Interviewer: The target is a sulfurtransferase from Betaproteobacteria, possibly a single domain of it.

Target sequence: MPVQRLFVATATALMLLSIHACSRDSGPALAAPEAFAQAQAGKLTLIDIRRPDEWRQTGVAKNALRINMAHPQGASGFVQQVATEVGGDRNTPIGLICRTGNRTSHMQHALREAGFTQVYNIKEGMVGSAAGPGWIARGLPVEPCKTC

Starting binder: QSEEEVEEFLRQFIEQQLGGLTEKQREQFIKEALQQMGFLRDVVYKKQGPEAYREKFKEFVIDLKEDYLQQ

The predicted pose of the binder on its target:
């Protein structure tokens, strides 16, 4: 607040909302093409956290693991499955993708609080957001998952 | 404030957010919200206390509802 005290009242409405919004979106991000290239090179564990009905509807990003954020064994089951997929190494680079980047921004924060140190959000998601056109519109590879 | 008191408040907050959702969306929304409540209990409440837990959960639920309304 020190340099911009002139705007505290109005900037508190906008800037405190922005400060609170900034803390919600402060994690590292990857564009979808970069996430694909890194996953294909084995440098990123890509995880699609959407529901099975969403996987059936669009298919899944190529090389993505399917781990629904609403895990059947609860929060500990989700964390345990992610940990298993990275061989117990919580420093493994992980990329999270969902529909539009909203769910993954929250799961990015939750996984970092759980001790995963390199968690990236693909903010444009599968279908696009303000961060970009999305995996599908960019023409990146998708694997069908009709039986998900 | 005890864990159970906070979570009762948070369950009521979920119910307040059901407006505008279809019946199928409400069922899925509630499941996802309750899952996140358990996750944040483990990683936020136990480390940062009830106020941080309440705030992080409310942020999630508001963003989750917005995602459903944009479908």
């Amino acid at each position: 607040m020190p340099v911009q005290r002139l705007f505290v009242a109005t900037a508190t409405a906008l800037m405190l909302l922005s400060i609170h919004a900034c803390s919600r979106d402060s994690g590292p991000a990857l564009a979808a093409p970069e996430a694909f290239a890194q996953a294909q090179a084995g440098k990123l564990t890509l995880i699609d956290i959407r529901r099975p009905d969403e996987w059936r509807q669009t298919g899944v990003a190529k090389n993505a693991l399917r781990i629904n954020m609403a895990h059947p064994q609860g929060a500990s089951g989700f964390v345990q499955q992610v940990a298993t997929e990275v061989g117990g190494d919580r420093n493994t680079p992980i990329g999270l993708i969902c529909r539009t980047g909203n769910r993954t921004s929250h799961m990015q924060h939750a996984l970092r609080e759980a001790g995963f140190t390199q968690v990236y959000n693909i903010k444009e998601g599968m279908v696009g957001s303000a961060a970009g056109p999305g995996w599908i519109a960019r023409g990146l590879p998708v694997e069908p998952c009709k039986t998900c | 404030q005890s864990e159970e008191e906070v979570e009762e408040f948070l369950r009521q907050f979920i119910e307040q957010q059901l407006g505008g959702l279809t019946e199928k969306q409400r069922e899925q929304f509630i499941k996802e919200a309750l899952q996140q409540m358990g996750f944040l209990r483990d990683v936020v409440y136990k480390k940062q206390g009830p106020e941080a837990y309440r705030e992080k959960f409310k942020e999630f639920v508001i963003d989750l509802k917005e995602d459903y309304l944009q479908q």

Designer: Every structure and binding outcome here is predicted by computation, not measured.

Interviewer: Is binding gained or reduced with Q71E?

Designer: Neither; predicted binding is about unchanged, so we keep the starting design. The binder's Q71, in a loop, rests against the target's R99. Glutamate could pair with an arginine, but it only grazes R99 and the target's R51.

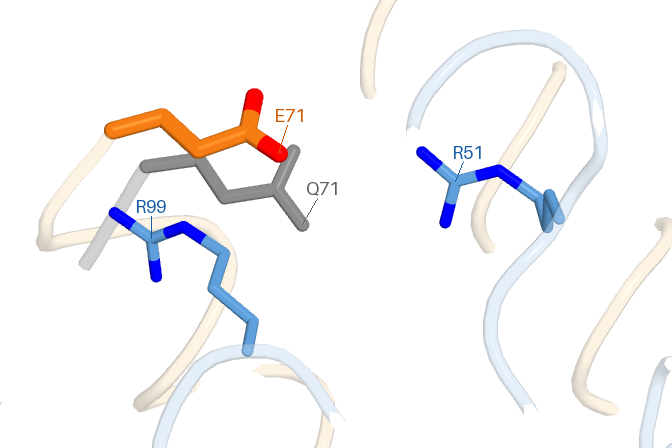
Q71E beside the target's R51 and R99, with the old side chain gray, the new one orange and target residues blue. Here and below, any dashes link polar atoms that lie close in one sampled model; the text counts only contacts that most of the models share.

Interviewer: Does the F60E mutant lose or gain affinity relative to the running best?

Designer: It loses a great deal of predicted affinity and is dropped. F60, in binder helix 3, lies against the target's M69 and H106. With glutamate, no reliable bound arrangement emerges, plausibly because a charge replaces a ring suited to that partly nonpolar surface.

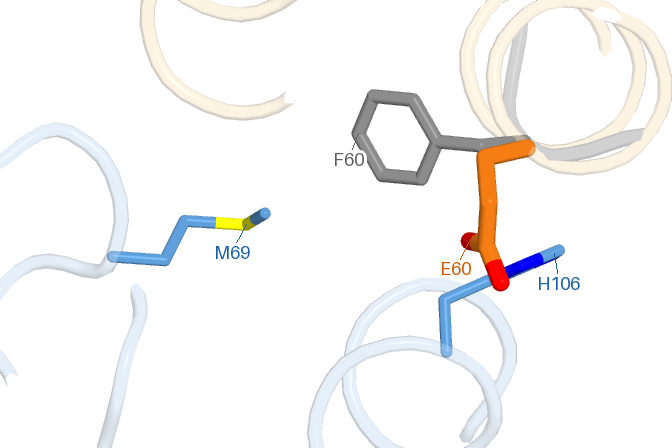
F60E overlaid on the earlier pose, with the target's M69 and H106.

Interviewer: Which direction does binding move with K56E?

Designer: Nowhere much in the prediction, so we keep lysine. In helix 3, it touches the target's H109. Glutamate hydrogen-bonds to H109 and forms a salt bridge with the target's R24. But the binder shifts, and its E32 and D63 lose bridges while others form, so the changes may cancel.

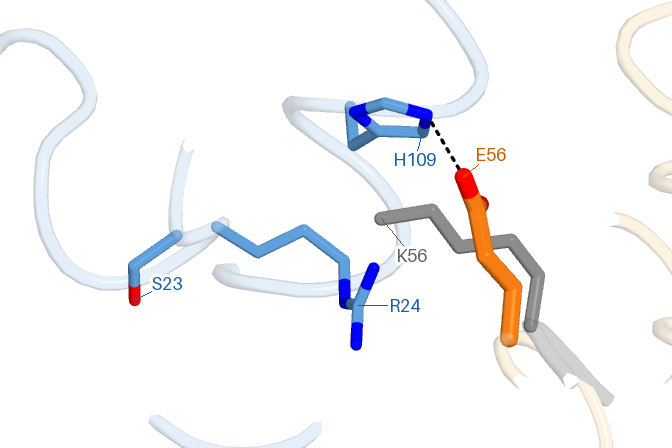
K56E with the target's S23, R24 and H109.

Interviewer: With E32D, is binding gained or reduced?

Designer: Reduced, the prediction says, so E32 stays. From binder helix 2, it forms salt bridges with the target's R51 and R103. Aspartate keeps the charge but is one carbon shorter and makes neither bridge, suggesting that reach matters.

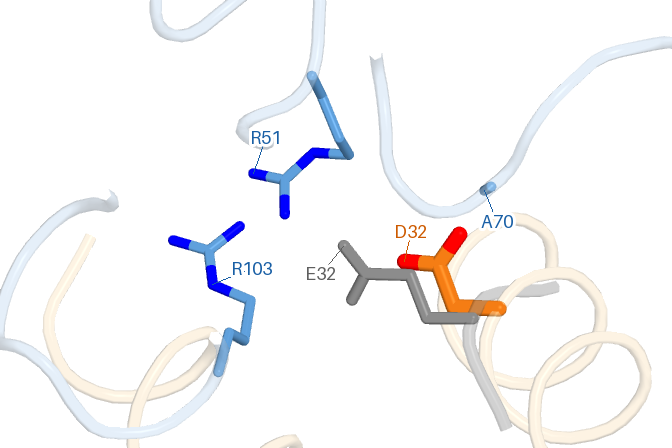
E32D with the target's R51, A70 and R103.

Interviewer: Does F39M lose or gain affinity?

Designer: It gains a lot of predicted affinity and becomes the running best. The helix 2 phenylalanine sits against the target's A75, F78, V79, M107 and A110. Methionine keeps these contacts except F78, and its flexible chain may fit this hydrophobic patch more comfortably than a rigid ring. Elsewhere, the binder's Q35 gains a hydrogen bond to the target's M69 backbone, and Q71 gains one to the target's R51.

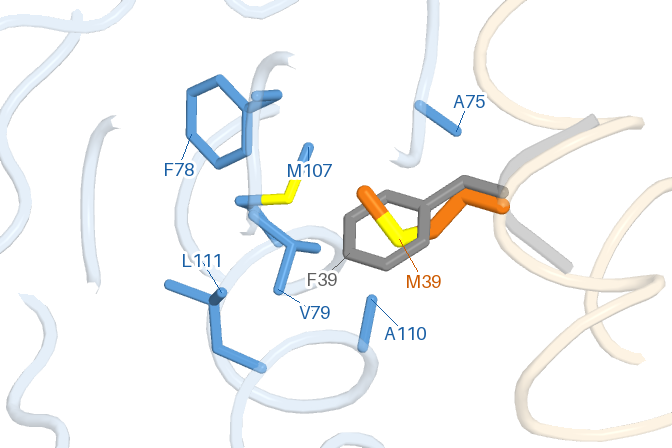
F39M among the target's A75, F78, V79, M107, A110 and L111.

Interviewer: Which way does binding move with E59D?

Designer: Sharply downward in the prediction, so it is discarded. In the running best, E59 on helix 3 forms a salt bridge with the target's R24. Aspartate leaves the binder without a dependable placement, perhaps because the shorter acid cannot reach.

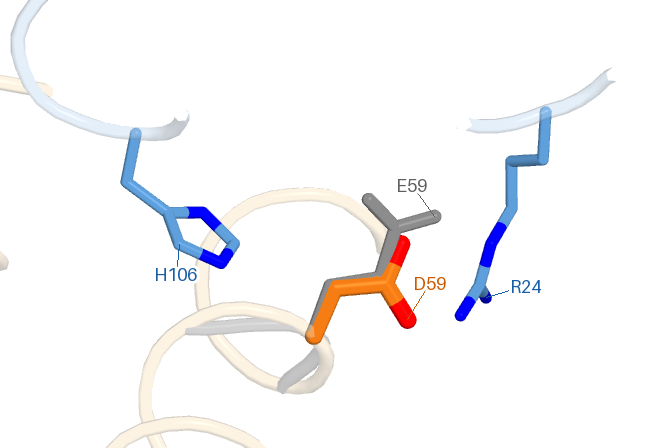
E59D overlaid on the earlier pose, with the target's R24 and H106.

Interviewer: Is binding gained or reduced with E59M?

Designer: Greatly reduced, as modelled, so glutamate stays. Methionine has length but no charge to pair with the target's R24, and again the docking is uncertain. The position seems to need both.

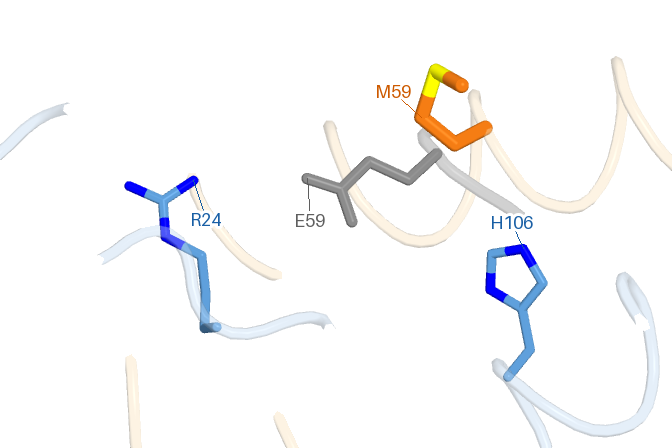
E59M with the target's R24 and H106.

Interviewer: Does the Q71R mutant lose or gain affinity?

Designer: It is predicted to lose heavily, and we keep Q71, which hydrogen-bonds to the target's R51 and touches R99. Arginine gives no trustworthy complex. Repulsion from those target arginines is a reasonable guess, since glutamate was tolerated here earlier.

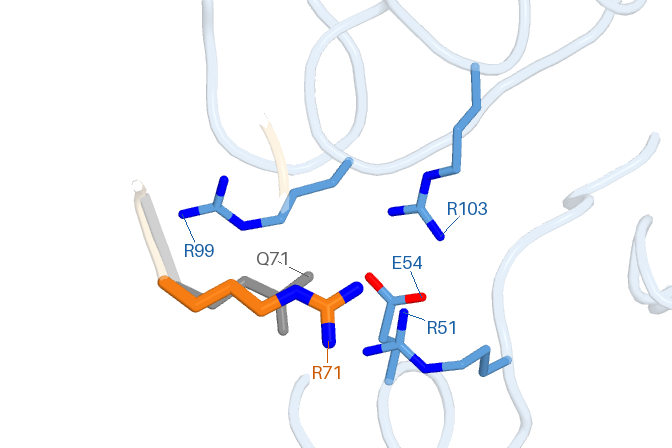
Q71R overlaid on the earlier pose, with the target's R51, E54, R99 and R103.

Interviewer: Where does binding go with Q28A/E59Q?

Designer: Downward in the prediction, so neither is kept. In helix 2, alanine gives up most of Q28's contact with the target's R51. Glutamine at 59 trades the salt bridge with the target's R24 for contact with H106. Either replacement could be responsible.

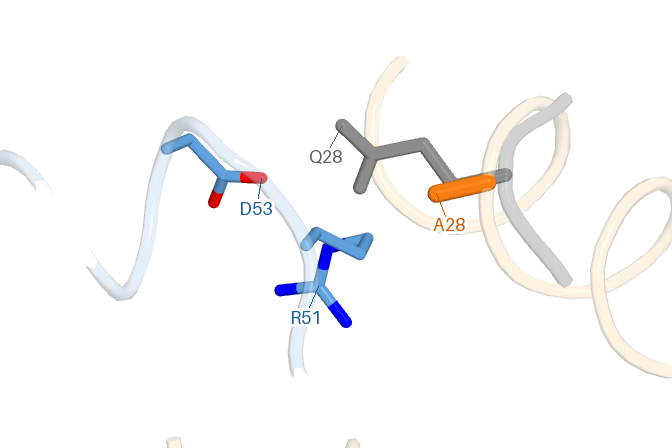
Q28A with the target's R51 and D53.

Interviewer: Is binding gained or reduced with F60W?

Designer: Reduced by a wide margin in the prediction, so F60 stays. Tryptophan is also aromatic, yet it yields no convincing bound structure. Its larger ring may not fit where phenylalanine meets the target's M69 and H106.

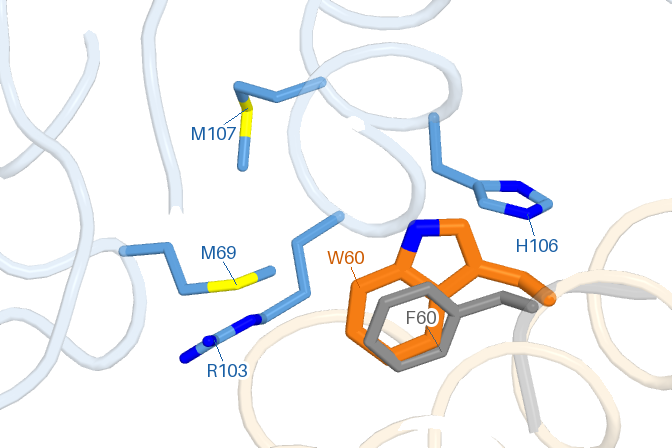
F60W overlaid on the earlier pose, with the target's M69, R103, H106 and M107.

Interviewer: Does Q28L lose or gain affinity?

Designer: Neither gain nor loss is predicted, and the running best stands. Leucine leans on the target's R51 as glutamine does, so that contact apparently needs no amide. The binder's D63 gains a salt bridge with the target's R24, while its Q35 and Q71 lose hydrogen bonds.

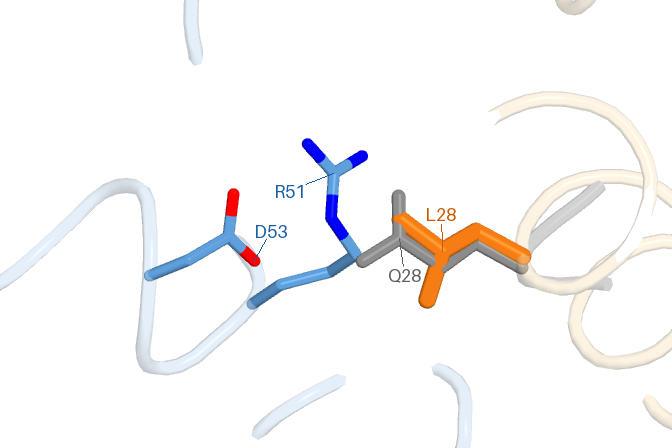
Q28L with the target's R51 and D53.

Interviewer: Which direction does binding move with E59H?

Designer: Steeply downward, as computed, so it is dropped. Histidine loses the salt bridge to the target's R24 and only brushes H106. The binder's Q71 also loses its hydrogen bond to the target's R51. This again points to a long acid at 59.

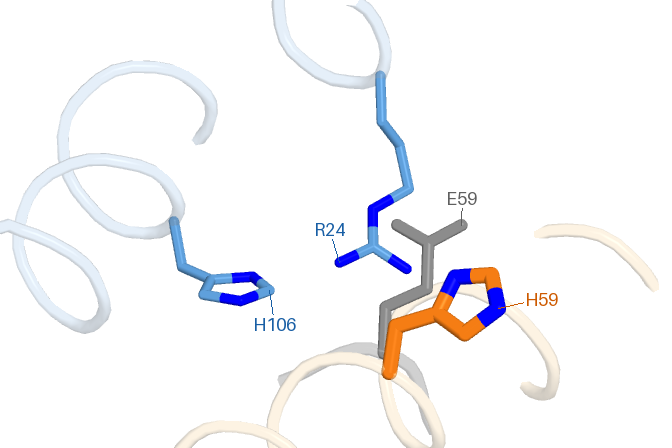
E59H with the target's R24 and H106.

Interviewer: Is binding gained or reduced with Q36F?

Designer: Gained, by prediction, and this is the new running best. Q36, in helix 2, hardly reaches the target's M69, H106, M107 and A110. Phenylalanine settles against them all, probably filling a largely nonpolar space that glutamine leaves underused, although the binder's M39 loses touch with the target's V79.

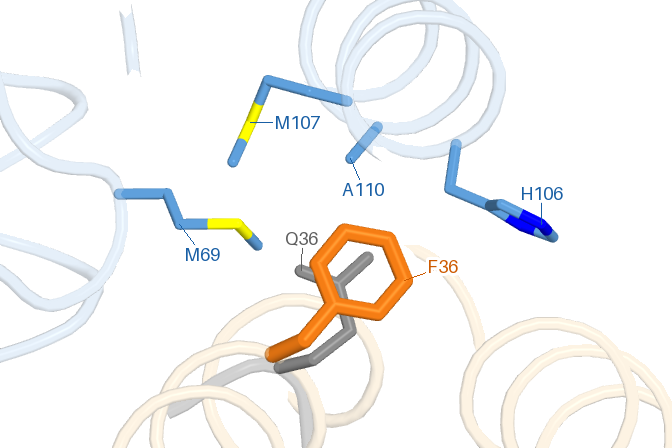
Q36F with the target's M69, H106, M107 and A110.

Interviewer: Does the E32W mutant lose or gain affinity?

Designer: It loses much of its predicted affinity, so E32 stays. Glutamate bridges the target's R51 and R103, despite the like charge of the target's E54 nearby. Tryptophan is bulky and cannot form salt bridges, which may be why no reliable complex appears.

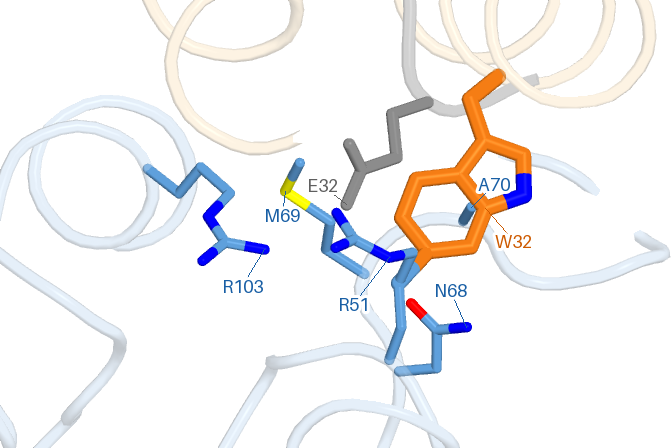
E32W with the target's R51, N68, M69, A70 and R103.

Interviewer: Which way does binding move with F60W, now that F36 is present?

Designer: Far downward in the prediction, and it is dropped again. Tryptophan hydrogen-bonds to the target's H106 and touches M107, but gives up phenylalanine's contact with M69. The binder's F36 and V43 also lose the target's A110, suggesting that the larger ring disturbs neighboring packing.

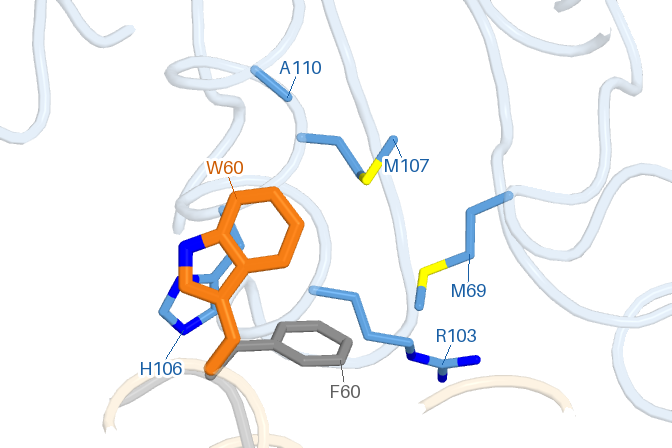
F60W with the target's M69, R103, H106, M107 and A110.

Interviewer: Is binding gained or reduced with Q28N/Q35A?

Designer: Gained, as modelled, and the pair joins the running best. Asparagine stays against the target's R51 but lacks Q28's hydrogen bond to D53. Alanine, also in helix 2, gives up Q35's hydrogen bonds to the target's M69 and G74 backbone and touches just A70. Meanwhile, the binder's M39 regains the target's V79, and F60 reaches the target's R103. Smaller side chains may let the helices seat better, but neither replacement can be credited alone.

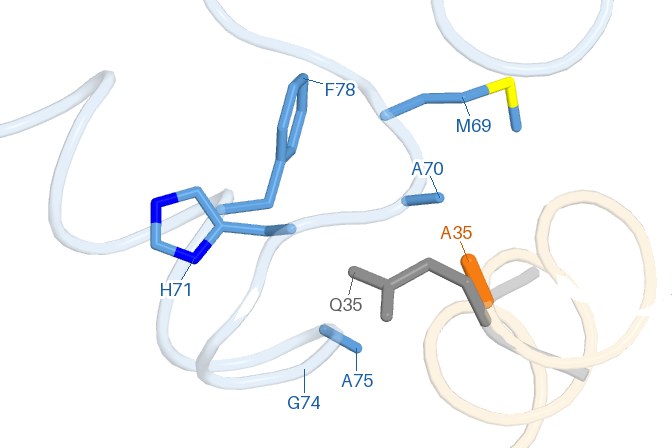
Q35A with the target's M69, A70, H71, G74, A75 and F78.

Interviewer: Does M39Y/F60H lose or gain affinity?

Designer: It loses a great deal of predicted affinity, so neither is kept. Tyrosine hydrogen-bonds to the target's M69 backbone but loses methionine's contact with V79. Histidine keeps the target's H106 but loses M69 and R103. The binder's F36 and V43 shed contacts too. More polar rings may suit this surface poorly, though their effects cannot be separated.

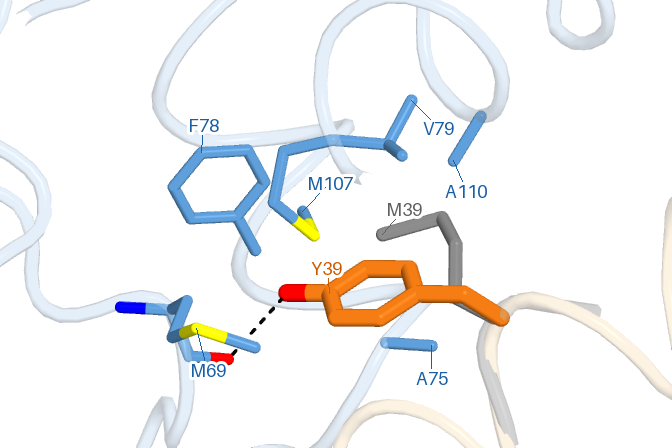
M39Y with the target's M69, A75, F78, V79, M107 and A110.

Interviewer: Which design comes out best overall?

Designer: The one carrying Q28N/Q35A/Q36F/F39M, predicted to bind far better than the start, with a confidently modelled interface.

Final binder: QSEEEVEEFLRQFIEQQLGGLTEKQRENFIKEALAFMGMLRDVVYKKQGPEAYREKFKEFVIDLKEDYLQQ

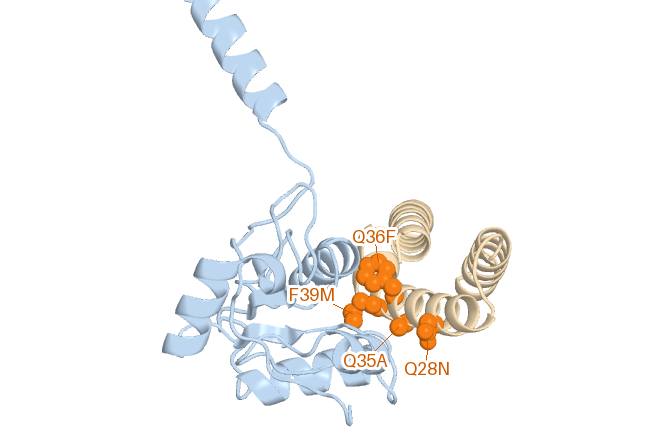
The final complex, with the target pale blue, the binder pale orange and side chains that differ from the start as orange spheres.

Interviewer: What does this target want from a binder?

Designer: The predictions favor a closely fitted hydrophobic center. The binder's flexible M39 covers the target's A75, F78, V79, M107 and A110, while its F36 and F60 rest on the target's M69 and H106. Smaller residues at 28 and 35 are favored as a pair.

Around that center, they favor acids facing the target's arginines. The binder's E32 bridges R51 and R103, and its D67, never varied, bridges R99. Glutamate is also preferred at 59, although its bridge to the target's R24 is not among the final design's contacts.

They disfavor shortening or neutralizing the glutamates at 32 and 59, placing arginine at 71, and putting an acid or a larger ring at 60. A new hydrogen bond does not guarantee better predicted binding, especially when hydrophobic packing is lost with it.